Researcher: How does a small helical binder cover a patch rich in leucine, valine and isoleucine while accommodating the charged and polar groups among them? That is the problem at this site on a baseplate assembly protein from Betaproteobacteria.

The target sequence: MHPDTAHLDTLRRLDNLVRLGRIAAVDHDAARCRVQTGGNLTGWLPWLTQRAGTTRTWCPPTVGEQVIILSPSGEPAGGIVLTGLYSELVEAPSTTSSEHITDYPDGARITYNHATGHLHASGVNTATLQAAVKVTIDCPHTHCTGKLTVDDLLTYGNGITGTGGSNGNVITGPLTHTGGNLSSNGIVLHTHKHTGVQSGGSQTGTPL

The starting minibinder, 77 residues long: GDSDDDEDRRELRALFEEYLEDPGVRQAVQMIVSLMATGRFADNPRMRQFFREFRELMREFFADEEDMREFFRELMQ

Predicted complex (target, then binder):
């Protein structure tokens, strides 16, 4: 046997064991994918995920994603797919070492930048946070740019200020005020007086 | 010592290094080595067979275990 032939066989065995390719199709119900590698299209292969125990993740590969096929005994039918190689077709989403980024096909993005301490989520249509016991927002300032609905009790410790706008202010149900003045245009409810009063069927004057 | 064996090893080592010049291939090998080191898939029969075969094939490219360990230590930096 020629030494060059033995060296080529060694490289061929390595190339059969570990192959680059691109995702050609994904079967989400079966959690399987097909890979285009060289001139060949694989059968349906499993892909490795970040977690696959009782803690488990779902982030399937996407068509065109560069991947690695690990093929025991060089058999493509028994291959396992490692996903997530950046490529010229699907480049890394950043070159900045301090960023952790997830980009989604619809343009949604979730980032944390440990150089600035900034957590950002954008491009989402809706967001839901569900906790069985409690959610805490611990910061000096919370800003809501849209409507706020609170279905249950609202408790506040430092008052409310508002401008009314086109909707005004409406309270349906009982309102109890204690511990100070309730005023309307300078008239204090619990101390106001009326002029022009006599006992009888007439109405009082305007409050003072 | 054994000049024919030394020449064959150097030729294979050079071919392996040339194979790793492709950034995608180099990253794939790095990922495989990382998976082996963690033991994450020790209970998966197909992955055990793959790692055994990969390890055995890597030994063909290197003179001994020390040479192989040094190479992969540098590769993983």
């Amino acid at each position: 046997m020629h030494p060059d032939t033995a060296h080529l066989d060694t490289l061929r065995r390595l190339d059969n064991l570990v192959r680059l390719g691109r995702i050609a199709a994904v079967d989400h119900d079966a959690a399987r994918c097909r890979v285009q590698t060289g001139g060949n299209l694989t059968g349906w292969l499993p892909w490795l995920t970040q977690r696959a125990g009782t803690t488990r993740t779902w982030c399937p590969p996407t068509v065109g994603e560069q991947v690695i096929i690990l093929s025991p005994s060089g058999e493509p039918a028994g291959g396992i797919v490692l996903t997530g190689l950046y490529s010229e077709l699907v480049e890394a989403p950043s070159t900045t070492s301090s960023e952790h980024i997830t980009d989604y096909p619809d343009g949604a993005r979730i980032t944390y930048n440990h150089a600035t301490g900034h957590l950002h989520a954008s491009g989402v249509n809706t967001a839901t946070l569900q906790a069985a016991v409690k959610v805490t927002i611990d910061c000096p300032h919370t800003h809501c740019t849209g409507k706020l609905t609170v279905d249950d009790l609202l408790t506040y410790g430092n008052g409310i200020t508002g401008t009314g706008g086109s909707n005004g202010n409406v309270i349906t149900g009982p309102l109890t005020h204690t511990g100070g003045n309730l005023s309307s245009n300078g008239i204090v409810l619990h101390t106001h007086k009326h002029t022009g009063v006599q006992s009888g069927g007439s109405q009082t004057g305007t409050p003072l | 010592g054994d000049s024919d064996d030394d020449e064959d090893r150097r030729e294979l080592r050079a071919l392996f290094e040339e194979y790793l010049e492709d950034p995608g291939v180099r990253q794939a090998v790095q990922m495989i080595v990382s998976l082996m080191a963690t033991g994450r898939f020790a209970d998966n029969p197909r992955m055990r067979q793959f790692f055994r075969e990969f390890r055995e094939l890597m030994r063909e490219f290197f003179a001994d275990e020390e040479d192989m360990r040094e190479f992969f230590r540098e590769l993983m930096q």

Modeller: Every structure and binding effect here is computed, and none is measured. Each mutant carries one or more swaps in the binder and is compared with the incumbent, the best design so far.

Researcher: True or false: with L12→N, the binder no longer binds as well as the starting design.

Modeller: True, it is predicted to bind far less well. In helix 1, L12 rests against the target's H7 and T10. Asparagine is similar in size but polar, so it probably cannot replace that nonpolar contact. The mutant has no reliable placement on the target.

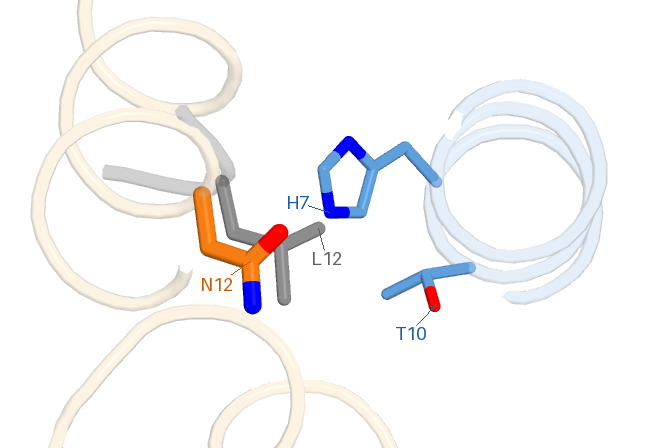
L12→N laid onto the earlier design's pose, with the old side chain gray, the new one orange and target H7 and T10 blue. Only one of the repeated predictions is pictured each time, with dashes for its possible hydrogen bonds; the text counts only contacts that most of the models share.

Researcher: Is binding impaired by E60→I?

Modeller: No, predicted binding is preserved. E60, in helix 3, makes a hydrogen bond to target T10 and a salt bridge to target R13. Isoleucine gives up both but leans on T10, while binder V25 leaves target L20. The polar links seem replaceable, but a tie leaves the incumbent in place.

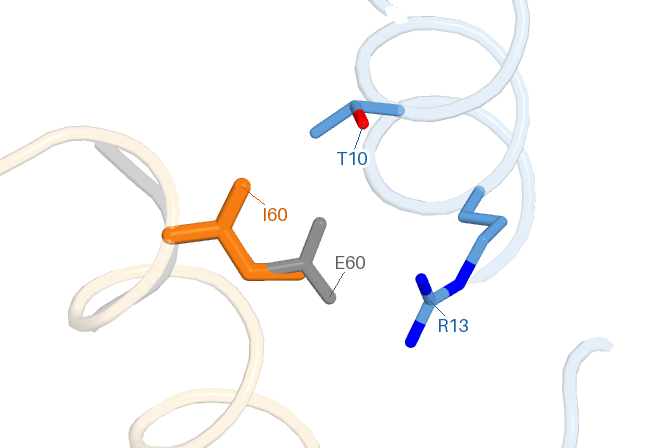
E60→I with target T10 and R13.

Researcher: With F54→S, does the binder become less sticky?

Modeller: Yes, far less sticky in the prediction. This helix 3 ring meets target V18. A small, polar serine plausibly leaves a hollow in the hydrophobic interface, though no dependable bound structure emerges to show it.

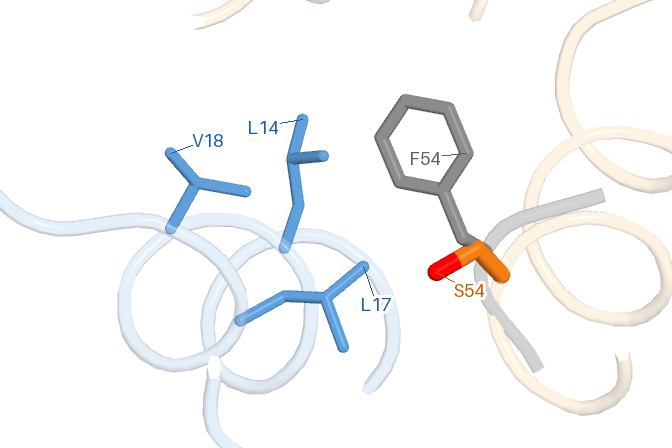
F54→S with target L14, L17 and V18.

Researcher: Predict the effect of L15→V with F61→T on complex formation.

Modeller: It is predicted to be disfavoured. L15 in helix 1 touches target H7 and L11, and F61 in helix 3 covers target T10, L11 and L14. Both replacements are smaller and beta-branched, which may cost reach and helix stability. The mutant's position is uncertain, and neither swap can be blamed alone.

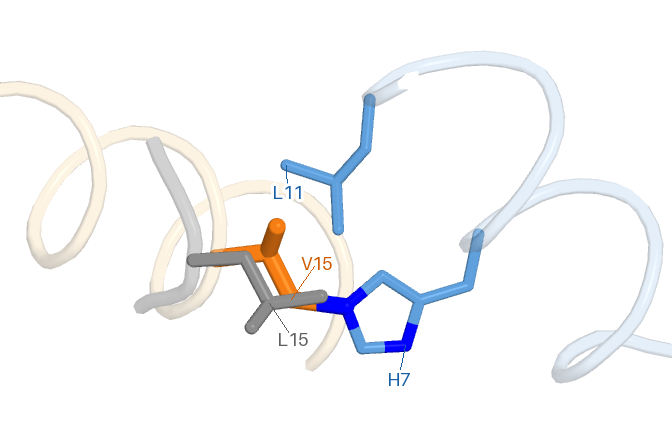
L15→V with target H7 and L11.

Researcher: True or false: with M58→Y and E60→W, the binder falls behind the incumbent.

Modeller: True, its computed binding is much weaker. In helix 3, M58 contacts target L14, close to where E60 holds target T10 and R13. Two bulky rings may crowd this stretch, but without a trustworthy pose their separate effects are unclear.

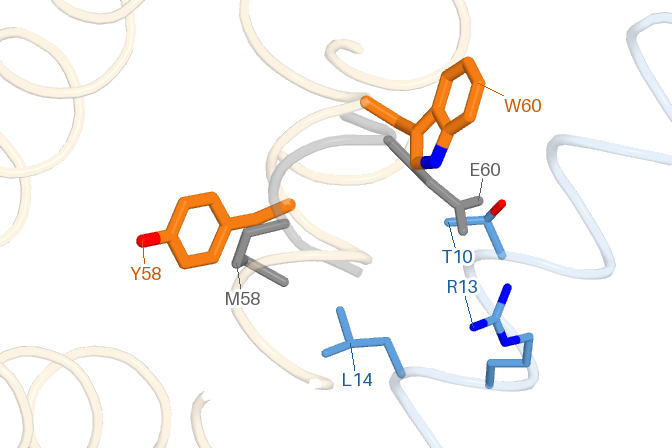
M58→Y and E60→W with target T10, R13 and L14.

Researcher: Is binding impaired by E60→P?

Modeller: Yes, it is predicted to be impaired, with no convincing docked arrangement. Isoleucine shows that the polar links to target T10 and R13 can go, so the likelier cause is the backbone: proline lacks an amide hydrogen and may distort helix 3.

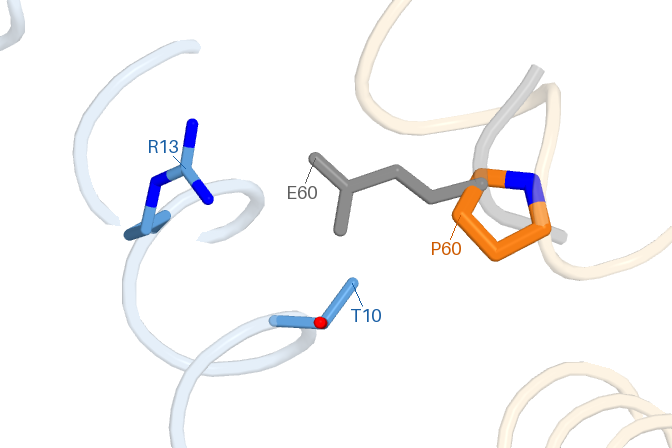
E60→P with target T10 and R13.

Researcher: Do Q27→Y and E60→D together make the binder less sticky?

Modeller: Yes, less sticky as modelled. In helix 2, tyrosine keeps glutamine's contact with target L85. The shorter D60 only grazes target T10 and lacks the salt bridge. Binder V25, L35 and Q49 also lose hold of target L20, L82 and P72, respectively. That suggests a broad loosening, which cannot be pinned on either swap.

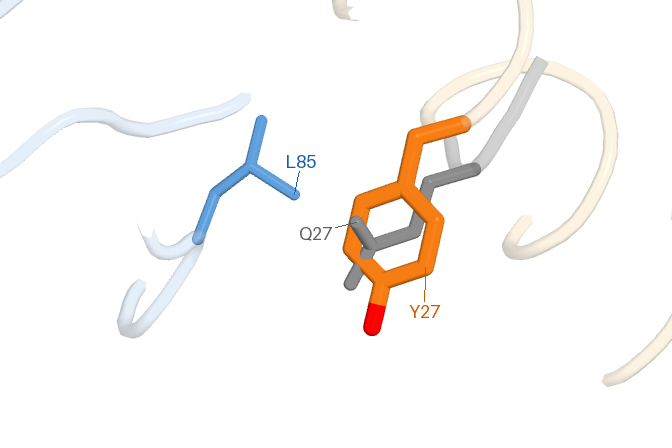
Q27→Y with target L85.

Researcher: What does F50→D do to complex formation?

Modeller: Complex formation is predicted to be disfavoured. From helix 3, F50 nestles among target L17, V18 and L70. Burying a carboxylate in that oily cluster would probably be costly, and the mutant cannot be placed with confidence.

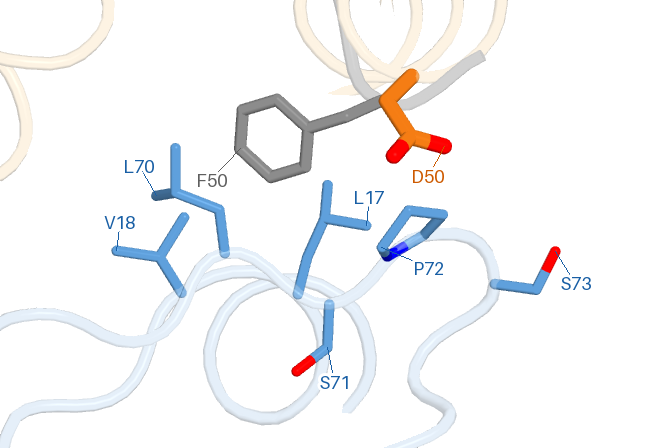
F50→D laid onto the earlier design's pose, with target L17, V18, L70 and S71 to S73.

Researcher: True or false: with M31→K, the binder no longer matches the incumbent.

Modeller: False, it is predicted to bind better, and this mutant becomes the incumbent. M31 in helix 2 touches target I68, L82 and L85, and lysine keeps I68 and L85. Binder E60 now rests on target T10, while binder V25 slips from target L20. Lysine's hydrocarbon stem may pack while its charged tip stays in water, but the contacts do not clearly explain the gain.

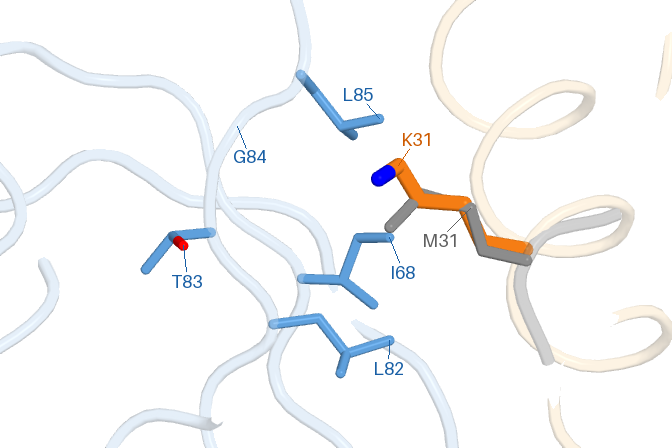
M31→K with target I68 and L82 to L85.

Researcher: Is binding impaired by adding D8→E and Y19→W?

Modeller: No, it is expected to be preserved. In helix 1, E8 keeps the backbone hydrogen bond to target H7 and adds packing there, while tryptophan meets target L14 as tyrosine does. Binder M47 gains target L48, but binder L15 loses target H7. These changes may cancel, and neither swap is kept.

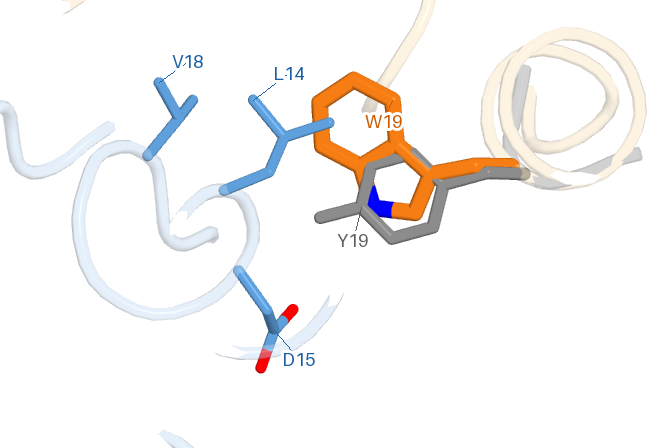
Y19→W with target L14, D15 and V18.

Researcher: With D2→G and F41→G, does the binder become less sticky?

Modeller: No, it is predicted to become stickier, and both swaps join the incumbent. Position 2 in helix 1 has no lasting target contact either way. F41, in a loop, lies against target L48, which glycine hardly reaches. Binder K31 and E53 also lose packing with target L85 and L17, respectively. These losses do not explain the gain. Glycine might relax the loop, but either swap could be responsible.

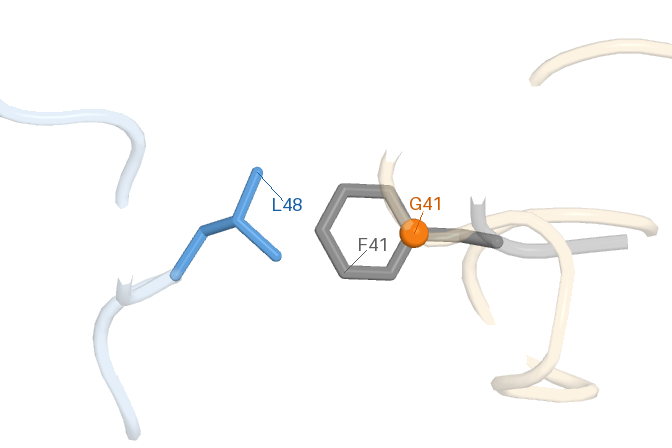
F41→G with target L48.

Researcher: Predict the effect of V25→R on complex formation.

Modeller: It is predicted to be favoured, so R25 is carried forward. Valine in helix 2 only brushes target L20, whereas the longer, positive arginine forms a salt bridge with target D15. Binder K31 and E53 also regain target L85 and L17. The charge pair probably helps seat the binder.

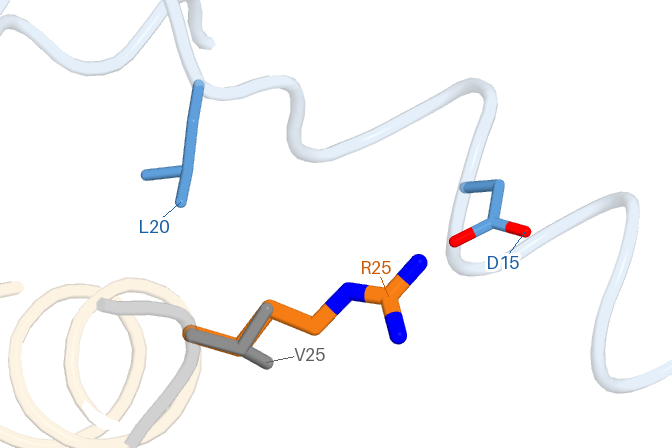
V25→R with target D15 and L20.

Researcher: True or false: with F16→I, the binder binds less well than the incumbent.

Modeller: False, predicted binding is about equal, and F16 stays. Its ring reaches from helix 1 to target L14, which isoleucine scarcely meets. Neighbours may compensate: binder Y19, F54 and E60 gain packing with target L11, L14 and T10, respectively, although binder L15 loses target L11.

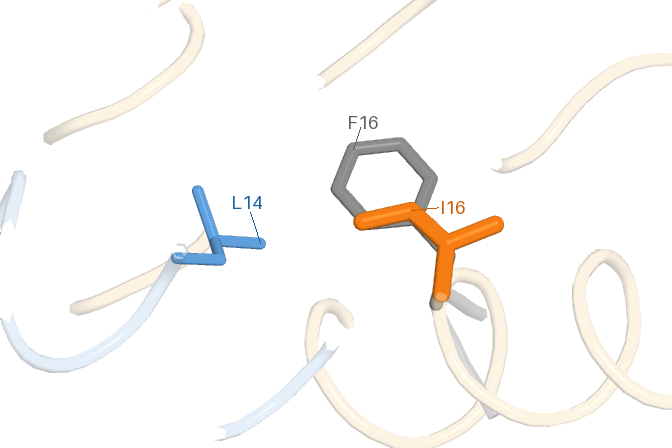
F16→I with target L14.

Researcher: Is binding impaired by G41→S?

Modeller: No, modelled binding is preserved. Serine, like glycine, only skims target L48, so this loop does not seem to need glycine's particular flexibility. The incumbent keeps G41.

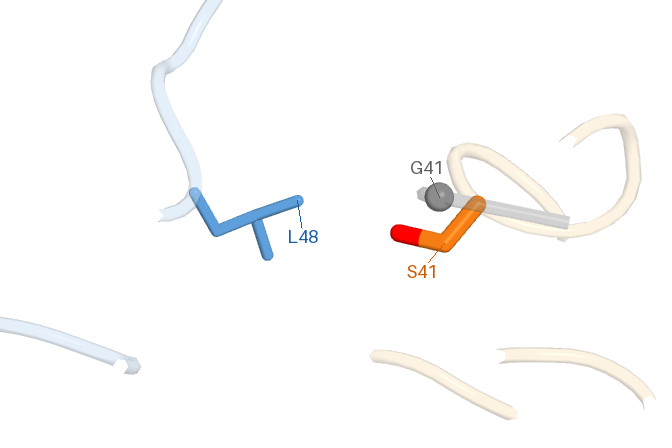
G41→S with target L48.

Researcher: Does D67→E make the binder less sticky?

Modeller: No, it is computed to be about as sticky. Neither acid makes a steady target contact from helix 4. Binder D8 gains a backbone hydrogen bond to target H7, and binder E60 settles against target T10, without evident benefit. D67 stays.

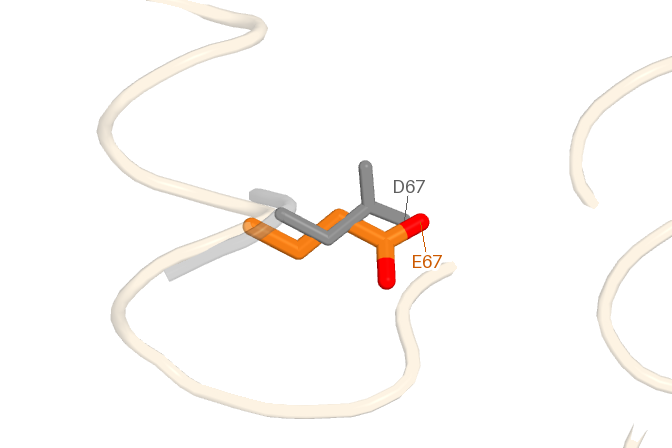
D67→E, with no target residue near enough to draw.

Researcher: What is the outcome of E60→D alone for complex formation?

Modeller: It is predicted to be essentially unaffected, so E60 remains. Aspartate keeps the salt bridge to target R13 but drops the hydrogen bond to target T10, while binder D8 gains a backbone hydrogen bond to target H7. This does not prove that Q27→Y causes the earlier pair's decline, because the incumbent has since changed.

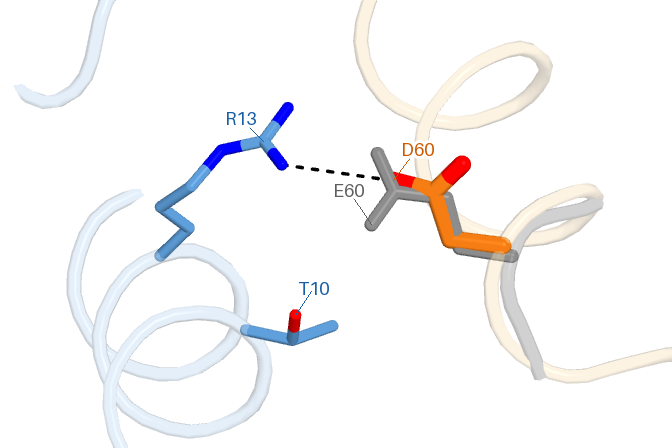
E60→D with target T10 and R13.

Researcher: Which design comes out best overall?

Modeller: The one carrying D2→G, V25→R, M31→K and F41→G. It is predicted to bind far better than the start, and its interface is modelled with confidence.

Its sequence: GGSDDDEDRRELRALFEEYLEDPGRRQAVQKIVSLMATGRGADNPRMRQFFREFRELMREFFADEEDMREFFRELMQ

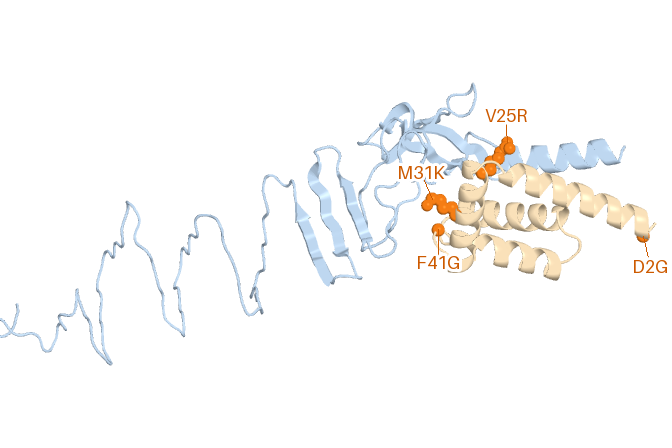
The whole final complex, with the target pale blue, the binder pale orange and the side chains that differ from the start as orange spheres.

Researcher: What does this target want from a binder?

Modeller: The predictions favour a broad hydrophobic face: binder L12 against target H7 and T10, with binder F50 and F54 over the target's L17, V18 and L70 patch. Binder L15, M58 and F61 probably contribute too, though that evidence comes from paired swaps. In helix 2, they favour arginine at 25 to pair with target D15, and lysine over methionine at 31.

Binder position 41 can be small, although glycine's gain comes only alongside D2→G. Position 16 accepts isoleucine, and position 60 accepts glutamate, isoleucine or, in the best design, aspartate. The predictions argue against small polar or charged residues at 12, 50 and 54, proline at 60, shrinking 15 and 61 together, and bulky rings at both 58 and 60.